# A nanobody against the aromatic face of a WYL domain-containing protein

A surface of exposed aromatic rings bordered by charged residues poses a chemical problem: a binder must cover the rings closely without stranding polar groups away from water. The target here, a WYL domain-containing protein from Enterobacterales, presents such a surface, mostly on helices, and the binder is a nanobody. Every structure and binding outcome described here is computed, not measured.

Target sequence, possibly one domain of the protein: MLGSPSKRLEDLSLVQRDRLAYIDFRLYFFGEIGRPDLIERFGVAPAGATRDLALYREIVPHNITFDGSNKIYRIGQAFSPLF

Starting nanobody: QVQLVESGGGLVQAGGSLRLSCAVSGRTSSIYSTGWFRQAPGKEREFVATIIWSRGATLYADSVKGRFTISRDTAKNMVFLQMNSLKIEDTALYYCAVLLRPPPGGTVPHSNYDYWGQGTQVTVSS

Folding the sequences together gives this model.
């Protein structure tokens, strides 16, 4: 653990935290999330969705993996809710 | 253990509004989210909306987006579903449900909610 994940959140805007919380929930309950889910929910551009997913993975790398075969992100084996 | 009690269901004309309430009690410190599900006769239970307790982030099924609003009163441990512009197809038994945070070393993914209320009936007439 390179630092508290919740400490990393303190530097983010409320809007950024809401988008990360959505990623957190979809991974936990649905087991997966794709860029289209973020685009549809928040109206972000595709590049913005990519940045949100990358930031989530940077903060909690064990919560998320990429399934290249299906072009989708999946829940990680050691998932611990960021939120 | 978590206990859930729904209220606010009833009969309403199409286009009308209802507000459902869910009182959440018991061991609430492990709650990740509280949501609403519904089941119409002969159909499978379907997701309606959820609110993540730590930040208040919300998620809605496409069928209710823009018409329903989920909210939480943190002081009272109450969760609400405001249902506007009701349609006949919204008729269902509505359940409040709780999704707990995973226990240490818990198995993922967790695709079902952990605790459920008994439900409150919403009937929308033409």
């Amino acid at each position: 653990m390179l630092g508290s994940p919740s400490k990393r959140l303190e530097d983010l805007s409320l809007v950024q935290r809401d988008r990360l919380a959505y990623i957190d929930f979809r991974l936990y309950f649905f087991g997966e999330i794709g860029r289209p889910d973020l685009i549809e929910r928040f109206g972000v551009a595709p590049a913005g969705a990519t940045r949100d997913l990358a930031l989530y993975r940077e903060i909690v790398p064990h919560n998320i993996t990429f399934d290249g075969s299906n072009k989708i992100y999946r829940i990680g084996q050691a998932f611990s809710p960021l939120f | 253990q978590v206990q859930l009690v729904e209220s606010g269901g009833g009969l309403v004309q199409a286009g009308g509004s209802l507000r459902l309430s869910c009182a959440v009690s018991g061991r609430t410190s492990s709650i990740y989210s509280t949501g609403w599900f519904r089941q119409a006769p002969g159909k499978e239970r379907e997701f309606v909306a959820t609110i993540i307790w730590s930040r208040g982030a919300t998620l809605y099924a496409d069928s209710v987006k823009g018409r329903f609003t989920i909210s939480r009163d943190t002081a009272k441990n109450m969760v609400f579903l405001q249902m506007n512009s009701l349609k006949i197809e919204d008729t269902a038994l509505y359940y409040c449900a709780v999704l707990l945070r995973p226990p240490p070393g818990g198995t993922v993914p967790h695709s079902n909610y952990d605790y459920w209320g008994q439900g409150t009936q919403v009937t929308v007439s033409s």

Residues are numbered sequentially along each chain, not by an antibody scheme. At the outset, nanobody Tyr32 in CDR1 lies against target Phe25, Tyr28, Pro81 and Phe83 and hydrogen-bonds to target Asp24. CDR2 covers target Ala21, Tyr22 and Phe25, while CDR3 gathers around target Tyr28. Each candidate is made from the working design, the best so far, and compared with it. All mutations are in the nanobody.

## The CDR2 tip

The first candidate changes Arg55 to Phe and Gly56 to Ser. Arg55 rests on target Phe83, close to the like charge of target Arg17, and Gly56 has no steady contact. Predicted affinity increases, and both mutations enter the working design. Phe55 packs against target Leu14, Arg17 and Phe83, while Ser56 stays free. Exchanging charge repulsion for nonpolar contact is the likely benefit, although the two mutations are not tested separately.

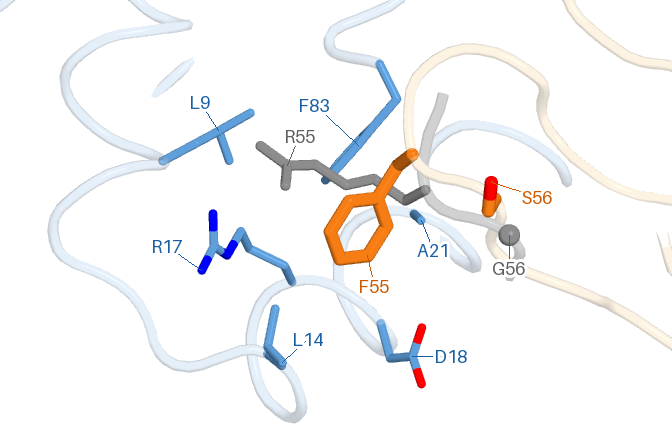
Arg55 to Phe and Gly56 to Ser near target Leu14, Arg17 and Phe83, with old side chains gray, new ones orange and target residues blue. Here and below, any dashes link polar atoms that lie close in one sampled model; some don't hold up in repeat predictions, and the text doesn't count them.

## CDR3 along the aromatic patch

Ser111, which grazes target Phe29, is changed to Phe. Predicted affinity is essentially unchanged, and the working design stands. The new ring lies against target Phe30, but the added contact brings no evident gain.

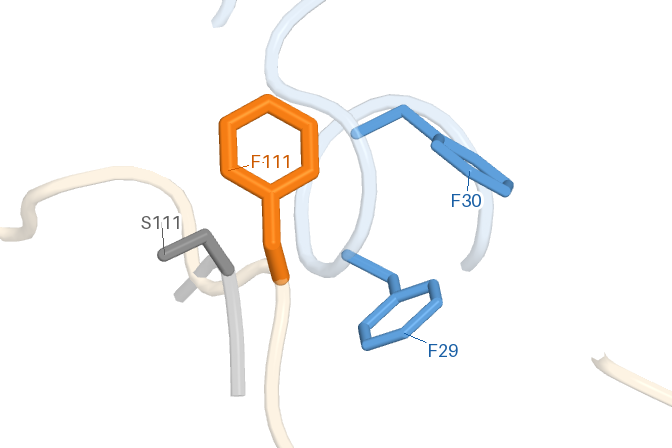
Ser111 to Phe beside target Phe29 and Phe30.

Leu99 to Val shortens a side chain that rests on target Tyr28 and Phe29. The mutation is predicted to impair binding and is dropped. Valine keeps only the Tyr28 contact, the pose shifts, and nanobody Tyr32 loses its hydrogen bonds to the target. Leucine's extra reach probably helps it span both rings.

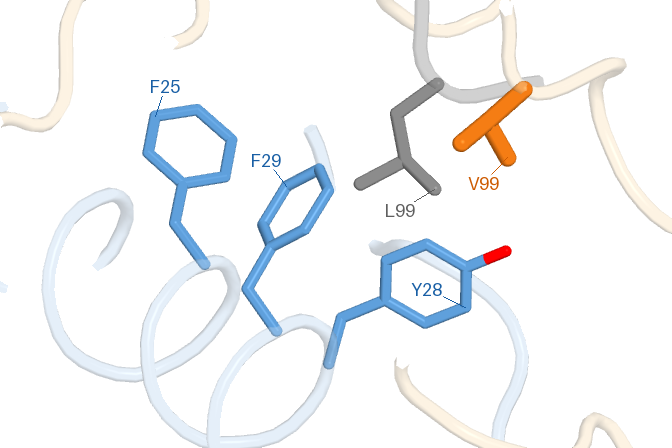
Leu99 to Val with target Phe25, Tyr28 and Phe29.

Arg101 hydrogen-bonds to the backbone of target Pro81 and Phe83. With Arg101 to Leu, predicted affinity decreases, so arginine stays. Leucine packs on target Pro81 but its side chain cannot donate hydrogen bonds, and nanobody Tyr113 loses contact with target Phe25. In this pose, the new packing apparently fails to repay those losses.

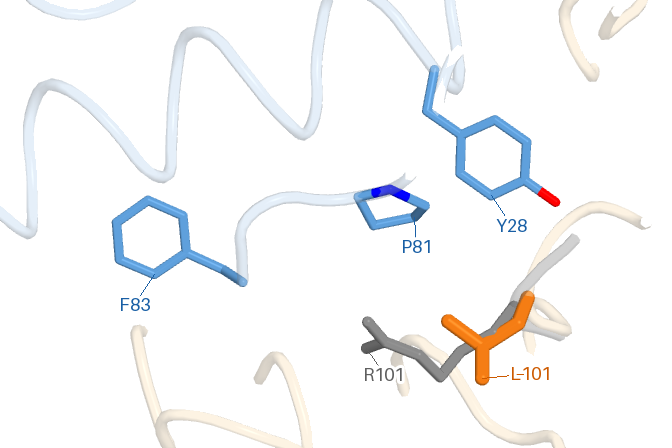
Arg101 to Leu near target Tyr28, Pro81 and Phe83.

## CDR2 over target Ala21 and Phe25

Ile52 to Ala trims a branched side chain that sits against target Ala21. This is predicted to improve binding, and Ala52 is carried forward. The nanobody settles into a shifted pose, with Ala52 and Ser33 on target Phe25, Tyr32 on target Phe29, and framework Phe47 on target Phe30. Nanobody Tyr32 gives up its hydrogen bonds to target Asp24 and the Phe25 backbone. Removing bulk plausibly lets the aromatic surfaces fit together better.

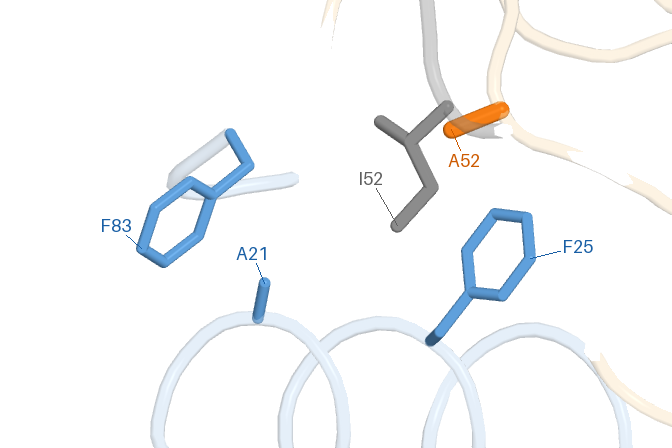
Ile52 to Ala with target Ala21, Phe25 and Phe83.

The next candidate pairs Phe55 to Tyr with Gly106 to Trp in CDR3. Phe55 now covers target Ala21, Phe25 and Phe83, and Gly106 brushes target Phe79 and Ser80. Predicted affinity decreases sharply, and neither mutation is kept. Tyr55 retains only target Phe83, Trp106 makes just glancing contacts, and nanobody Tyr32 and Thr50 leave target Phe29. Either a hydroxyl in a nonpolar niche or a bulky ring in place of a flexible glycine could be responsible.

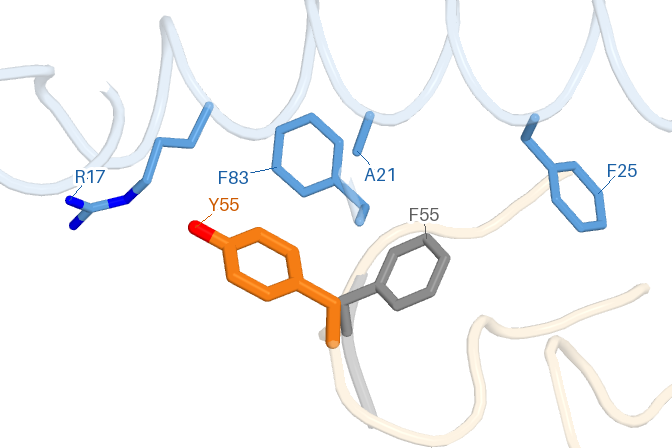
Phe55 to Tyr among target Arg17, Ala21, Phe25 and Phe83.

Phe55 to Pro replaces the same ring, this time alongside Pro109 to Gly, at a residue lightly touching target Tyr28 and Ile75. The pair is predicted to impair binding severely and is set aside. Neither new residue holds a steady contact, and nanobody Phe47 moves from target Phe30 to Phe29. Loss of the ring is a plausible cause, but both mutations also alter backbone flexibility.

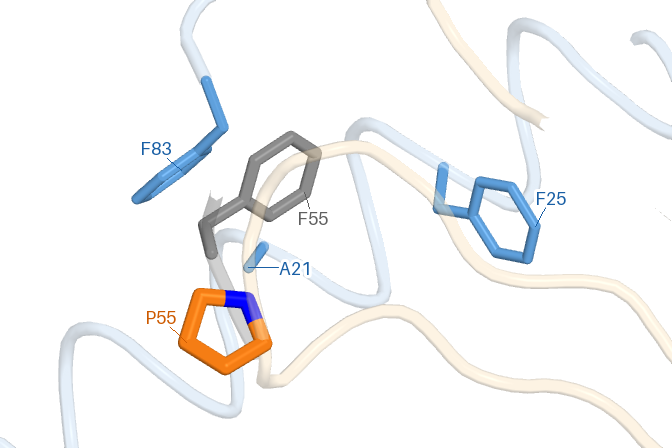
Phe55 to Pro with target Ala21, Phe25 and Phe83.

## CDR1 and CDR2 around the central rings

Tyr32 lies against target Phe25, Tyr28, Phe29 and Pro81, and Ala52 against target Phe25. Changing Tyr32 to Phe and Ala52 to Ile gives a large decrease in predicted affinity, and the candidate is discarded. The pose shifts: Phe32 lacks the target Phe29 contact, Ile52 meets target Ala21 and Phe83, and nanobody Ser33 and Phe55 come off target Phe25. Restoring isoleucine probably undoes the earlier gain, so the cost of losing the hydroxyl is unclear.

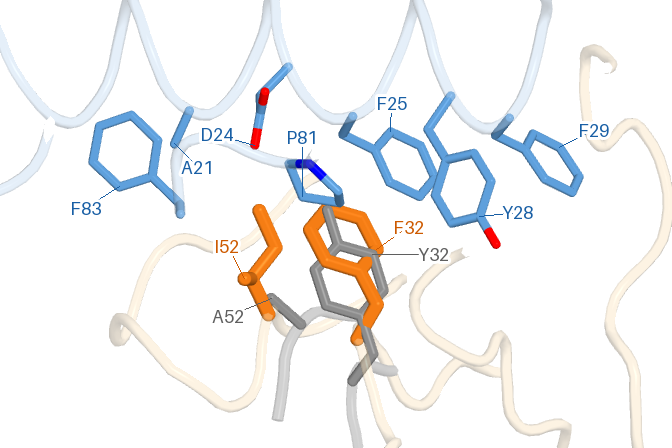
Tyr32 to Phe and Ala52 to Ile near target Ala21, Phe25, Tyr28 and Phe29.

Tyr32 to Asn and Phe55 to Ser put small polar groups in place of two rings that both touch target Phe25. Predicted affinity decreases steeply, and the working design keeps its rings. The candidate has no reliable modelled pose, so its contacts cannot be read. Lost nonpolar surface is a reasonable explanation, though it cannot be assigned to one position.

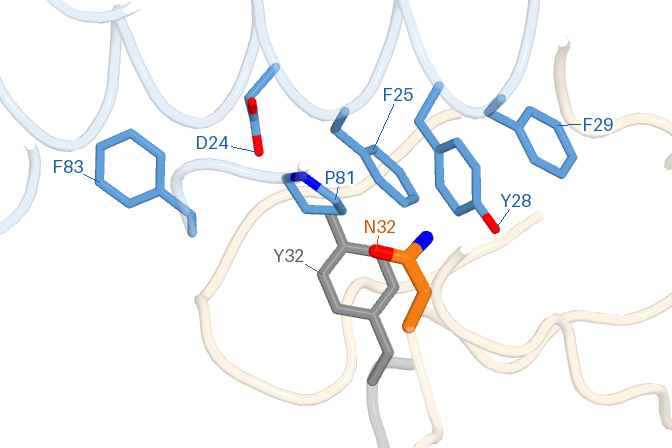
Tyr32 to Asn with target Phe25, Tyr28, Phe29 and Pro81.

## The CDR2 and CDR3 flanks

Leu59 nestles among target Tyr22, Phe25, Arg26, Phe29 and Phe30, while Val108 skims target Phe79. Together, Leu59 to Gln and Val108 to Ile are predicted to impair binding greatly, and both are rejected. Gln59 hydrogen-bonds to target Tyr22 and Arg26 and keeps Phe30, but no longer packs on Phe25 or Phe29. Ile108 makes only faint contacts. The new hydrogen bonds probably do not replace leucine's packing, although Ile108 may share the cost.

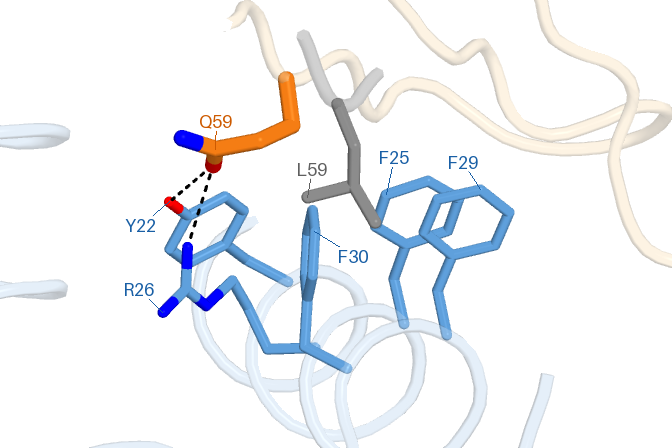
Leu59 to Gln among target Tyr22, Phe25, Arg26, Phe29 and Phe30.

Another candidate combines Arg101 to Tyr with His110 to Pro. Arg101 at this stage hydrogen-bonds to the backbone of target Phe83, and His110 only grazes target Tyr28. Predicted affinity increases, and the working design takes both mutations. Tyr101 lightly touches target Phe83 and Pro110 has no steady contact, so the contacts do not explain the gain. Proline may stiffen the loop, but neither mutation is isolated. Unlike the earlier leucine candidate, this one shows that Arg101 can be replaced, at least in this pose and pairing.

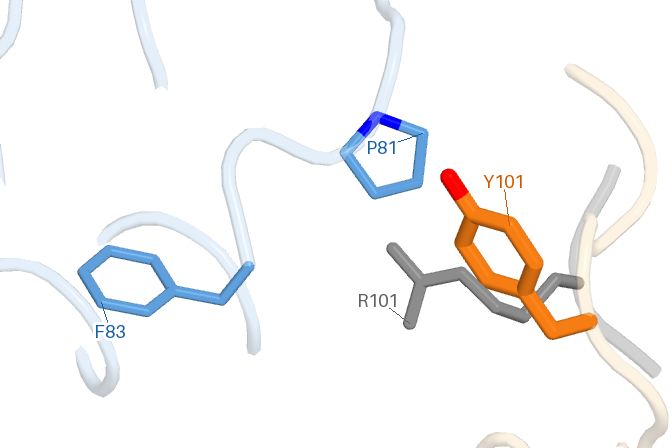
Arg101 to Tyr beside target Pro81 and Phe83.

Leu59 to Arg alters the residue seated between the target's aromatic rings and its Arg26. The result is a large drop in predicted affinity, and leucine is retained. No dependable pose emerges. A positive charge would plausibly be costly to bury here, especially beside target Arg26, and like glutamine it makes a largely nonpolar site more polar.

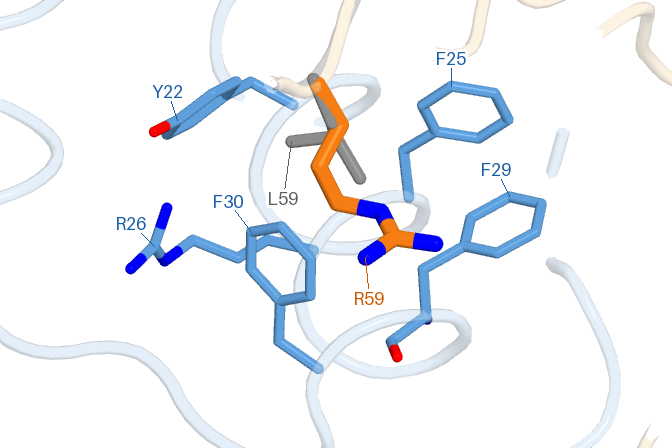
Leu59 to Arg, laid onto the earlier design's pose, with target Tyr22, Phe25, Arg26, Phe29 and Phe30.

## CDR3 and CDR1 around target Tyr28

Thr107, in marginal contact with target Tyr28, becomes Met. Predicted affinity holds about level, and the mutation is not adopted. Met107 packs on target Gly31 and forms a backbone-to-backbone hydrogen bond with target Tyr28, without apparent net benefit.

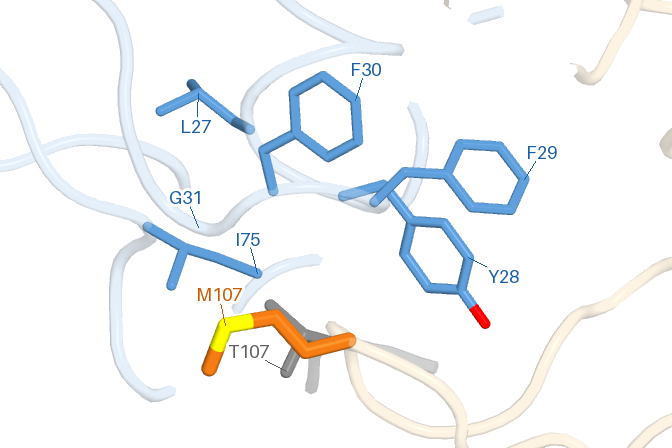
Thr107 to Met near target Tyr28 and Gly31.

Pro104 to Trp changes a residue whose backbone hydrogen-bonds to target Tyr28. The mutation is predicted to leave binding much as it was, so proline remains. Trp104 merely brushes Tyr28, and the salt bridge between nanobody Lys65 and target Glu40 disappears. Neither the hydrogen bond nor the salt bridge seems decisive.

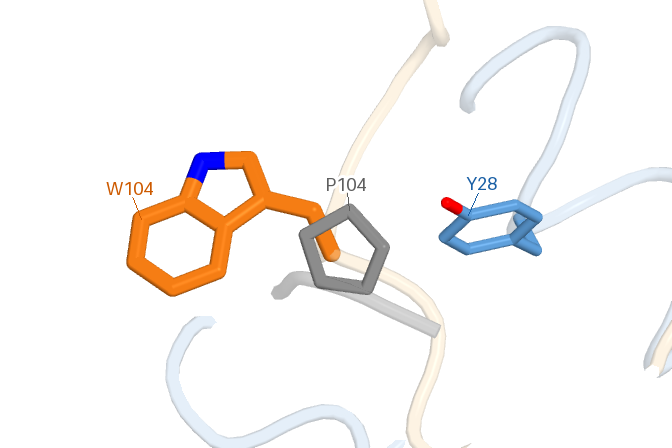
Pro104 to Trp beside target Tyr28.

Tyr32 to Pro, made on its own, replaces the side chain that spans target Phe25, Tyr28, Phe29 and Pro81. Predicted affinity decreases drastically, and Tyr32 stays. The complex cannot be modelled with confidence. Proline lacks the reach of the aromatic ring and may also distort CDR1.

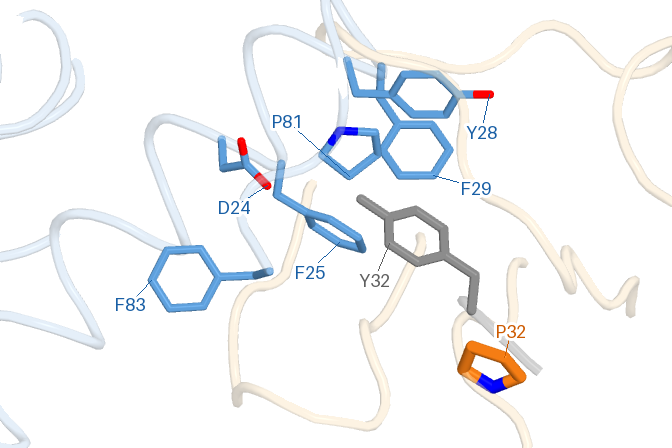
Tyr32 to Pro, laid onto the earlier design's pose, with target Phe25, Tyr28, Phe29 and Pro81.

Pro103 rests on target Tyr28 and Pro81. With Pro103 to Ser, predicted affinity scarcely moves, and the working design is unaltered. Serine makes no lasting contact, which suggests that proline's packing here contributes little.

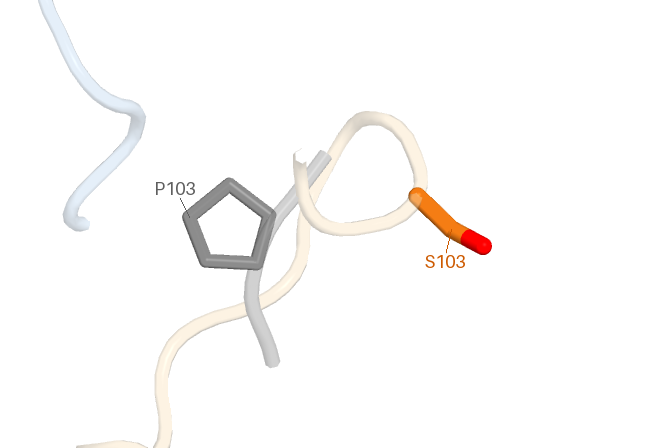
Pro103 to Ser, with the old binder laid onto the new pose and no target residue close enough to be drawn.

Tyr32 to Ile and Tyr101 to Phe are tested together, the first amid the target's central rings and the second in light contact with target Phe83. They are predicted to impair binding severely and are not carried forward. Again, no trustworthy pose is found. Isoleucine is nonpolar but branched and shorter, so it may be unable to stand in for a flat ring. The effect of Phe101 cannot be separated.

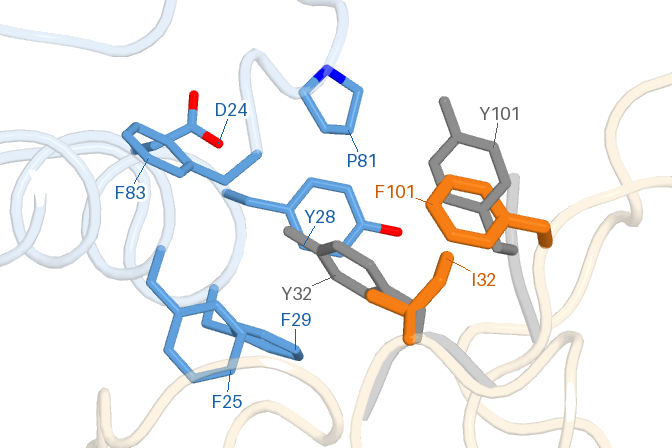
Tyr32 to Ile and Tyr101 to Phe, laid onto the earlier design's pose, with target Phe25, Tyr28, Pro81 and Phe83.

Thr107 to Lys adds a charge where threonine just reaches target Tyr28. Predicted affinity shows no clear change, and threonine is kept. Lysine makes the same faint contact. Together with the methionine result, this suggests a tolerant position at the rim.

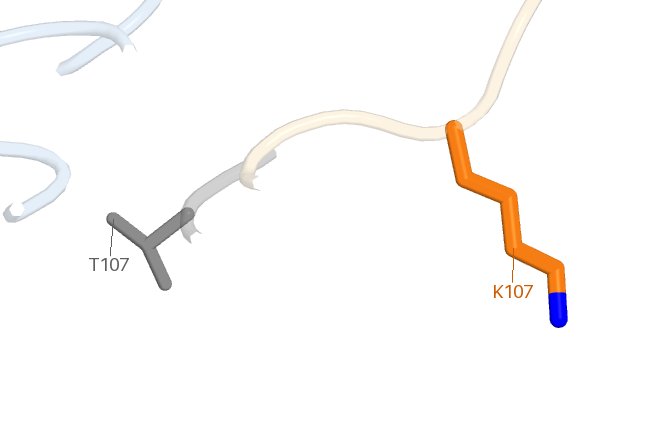
Thr107 to Lys, with the old binder laid onto the new pose and no target residue close enough to be drawn.

Tyr32 to Arg and Ala52 to Gly change two residues that both rest on target Phe25. Predicted affinity decreases greatly, and both mutations are dropped. Arg32 forms a salt bridge with target Asp24, hydrogen-bonds to the target Phe83 backbone and stays on Pro81, but no longer packs on Phe25, Tyr28 or Phe29. Gly52 hardly reaches target Phe25. The polar gains probably cannot offset the lost packing, though either mutation may contribute.

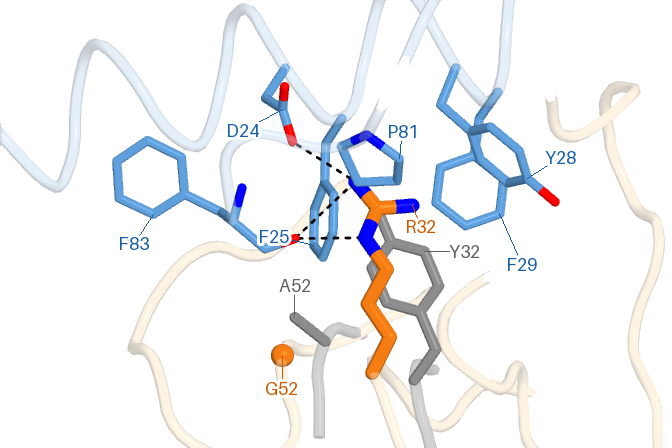
Tyr32 to Arg and Ala52 to Gly near target Asp24, Phe25, Tyr28 and Phe83.

## The assembled interface

The best design overall carries Ile52 to Ala, Arg55 to Phe, Gly56 to Ser, Arg101 to Tyr and His110 to Pro. Its predicted affinity is far higher than that of the starting nanobody, and its interface is modelled with confidence.

Final nanobody: QVQLVESGGGLVQAGGSLRLSCAVSGRTSSIYSTGWFRQAPGKEREFVATIAWSFSATLYADSVKGRFTISRDTAKNMVFLQMNSLKIEDTALYYCAVLLYPPPGGTVPPSNYDYWGQGTQVTVSS

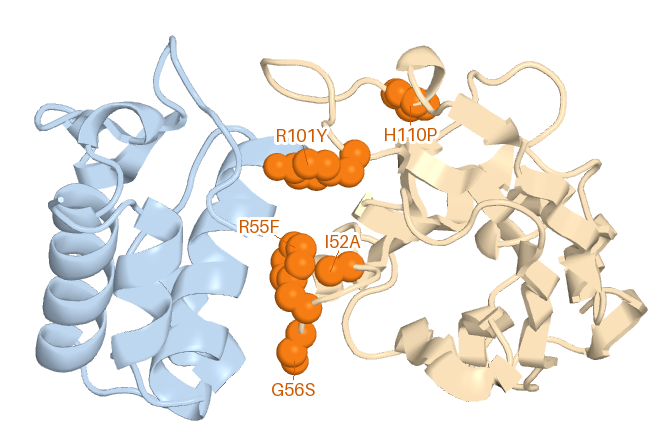
The final complex, with the target pale blue, the nanobody pale orange and side chains that differ from the start as orange spheres.

## What this target asks of a binder

The predictions favor close, mostly nonpolar coverage of target Phe25, Tyr28 and Phe29, extending to Phe30 on one side and Pro81 and Phe83 on the other. On the nanobody, they favor tyrosine at position 32 across the central rings, leucine at 59 in the hollow beside target Tyr22 and Arg26, and leucine at 99 to reach both target Tyr28 and Phe29. Position 52 does better with small alanine than with isoleucine. Phenylalanine appears to suit position 55, although every change there comes with a second mutation.

In CDR3, Tyr101 and Pro110 are favored as a pair, for reasons the contacts leave open. Positions 103, 104, 107 and 111 tolerate the substitutions tried, with no predicted gain.

The predictions argue against removing the ring at position 32, adding bulk at 52, shortening 99, or placing polar or charged side chains at 59. They also disfavor trading aromatic coverage for polar bonds: candidates that gain a hydrogen bond or salt bridge while losing contact with the central rings have lower predicted affinity.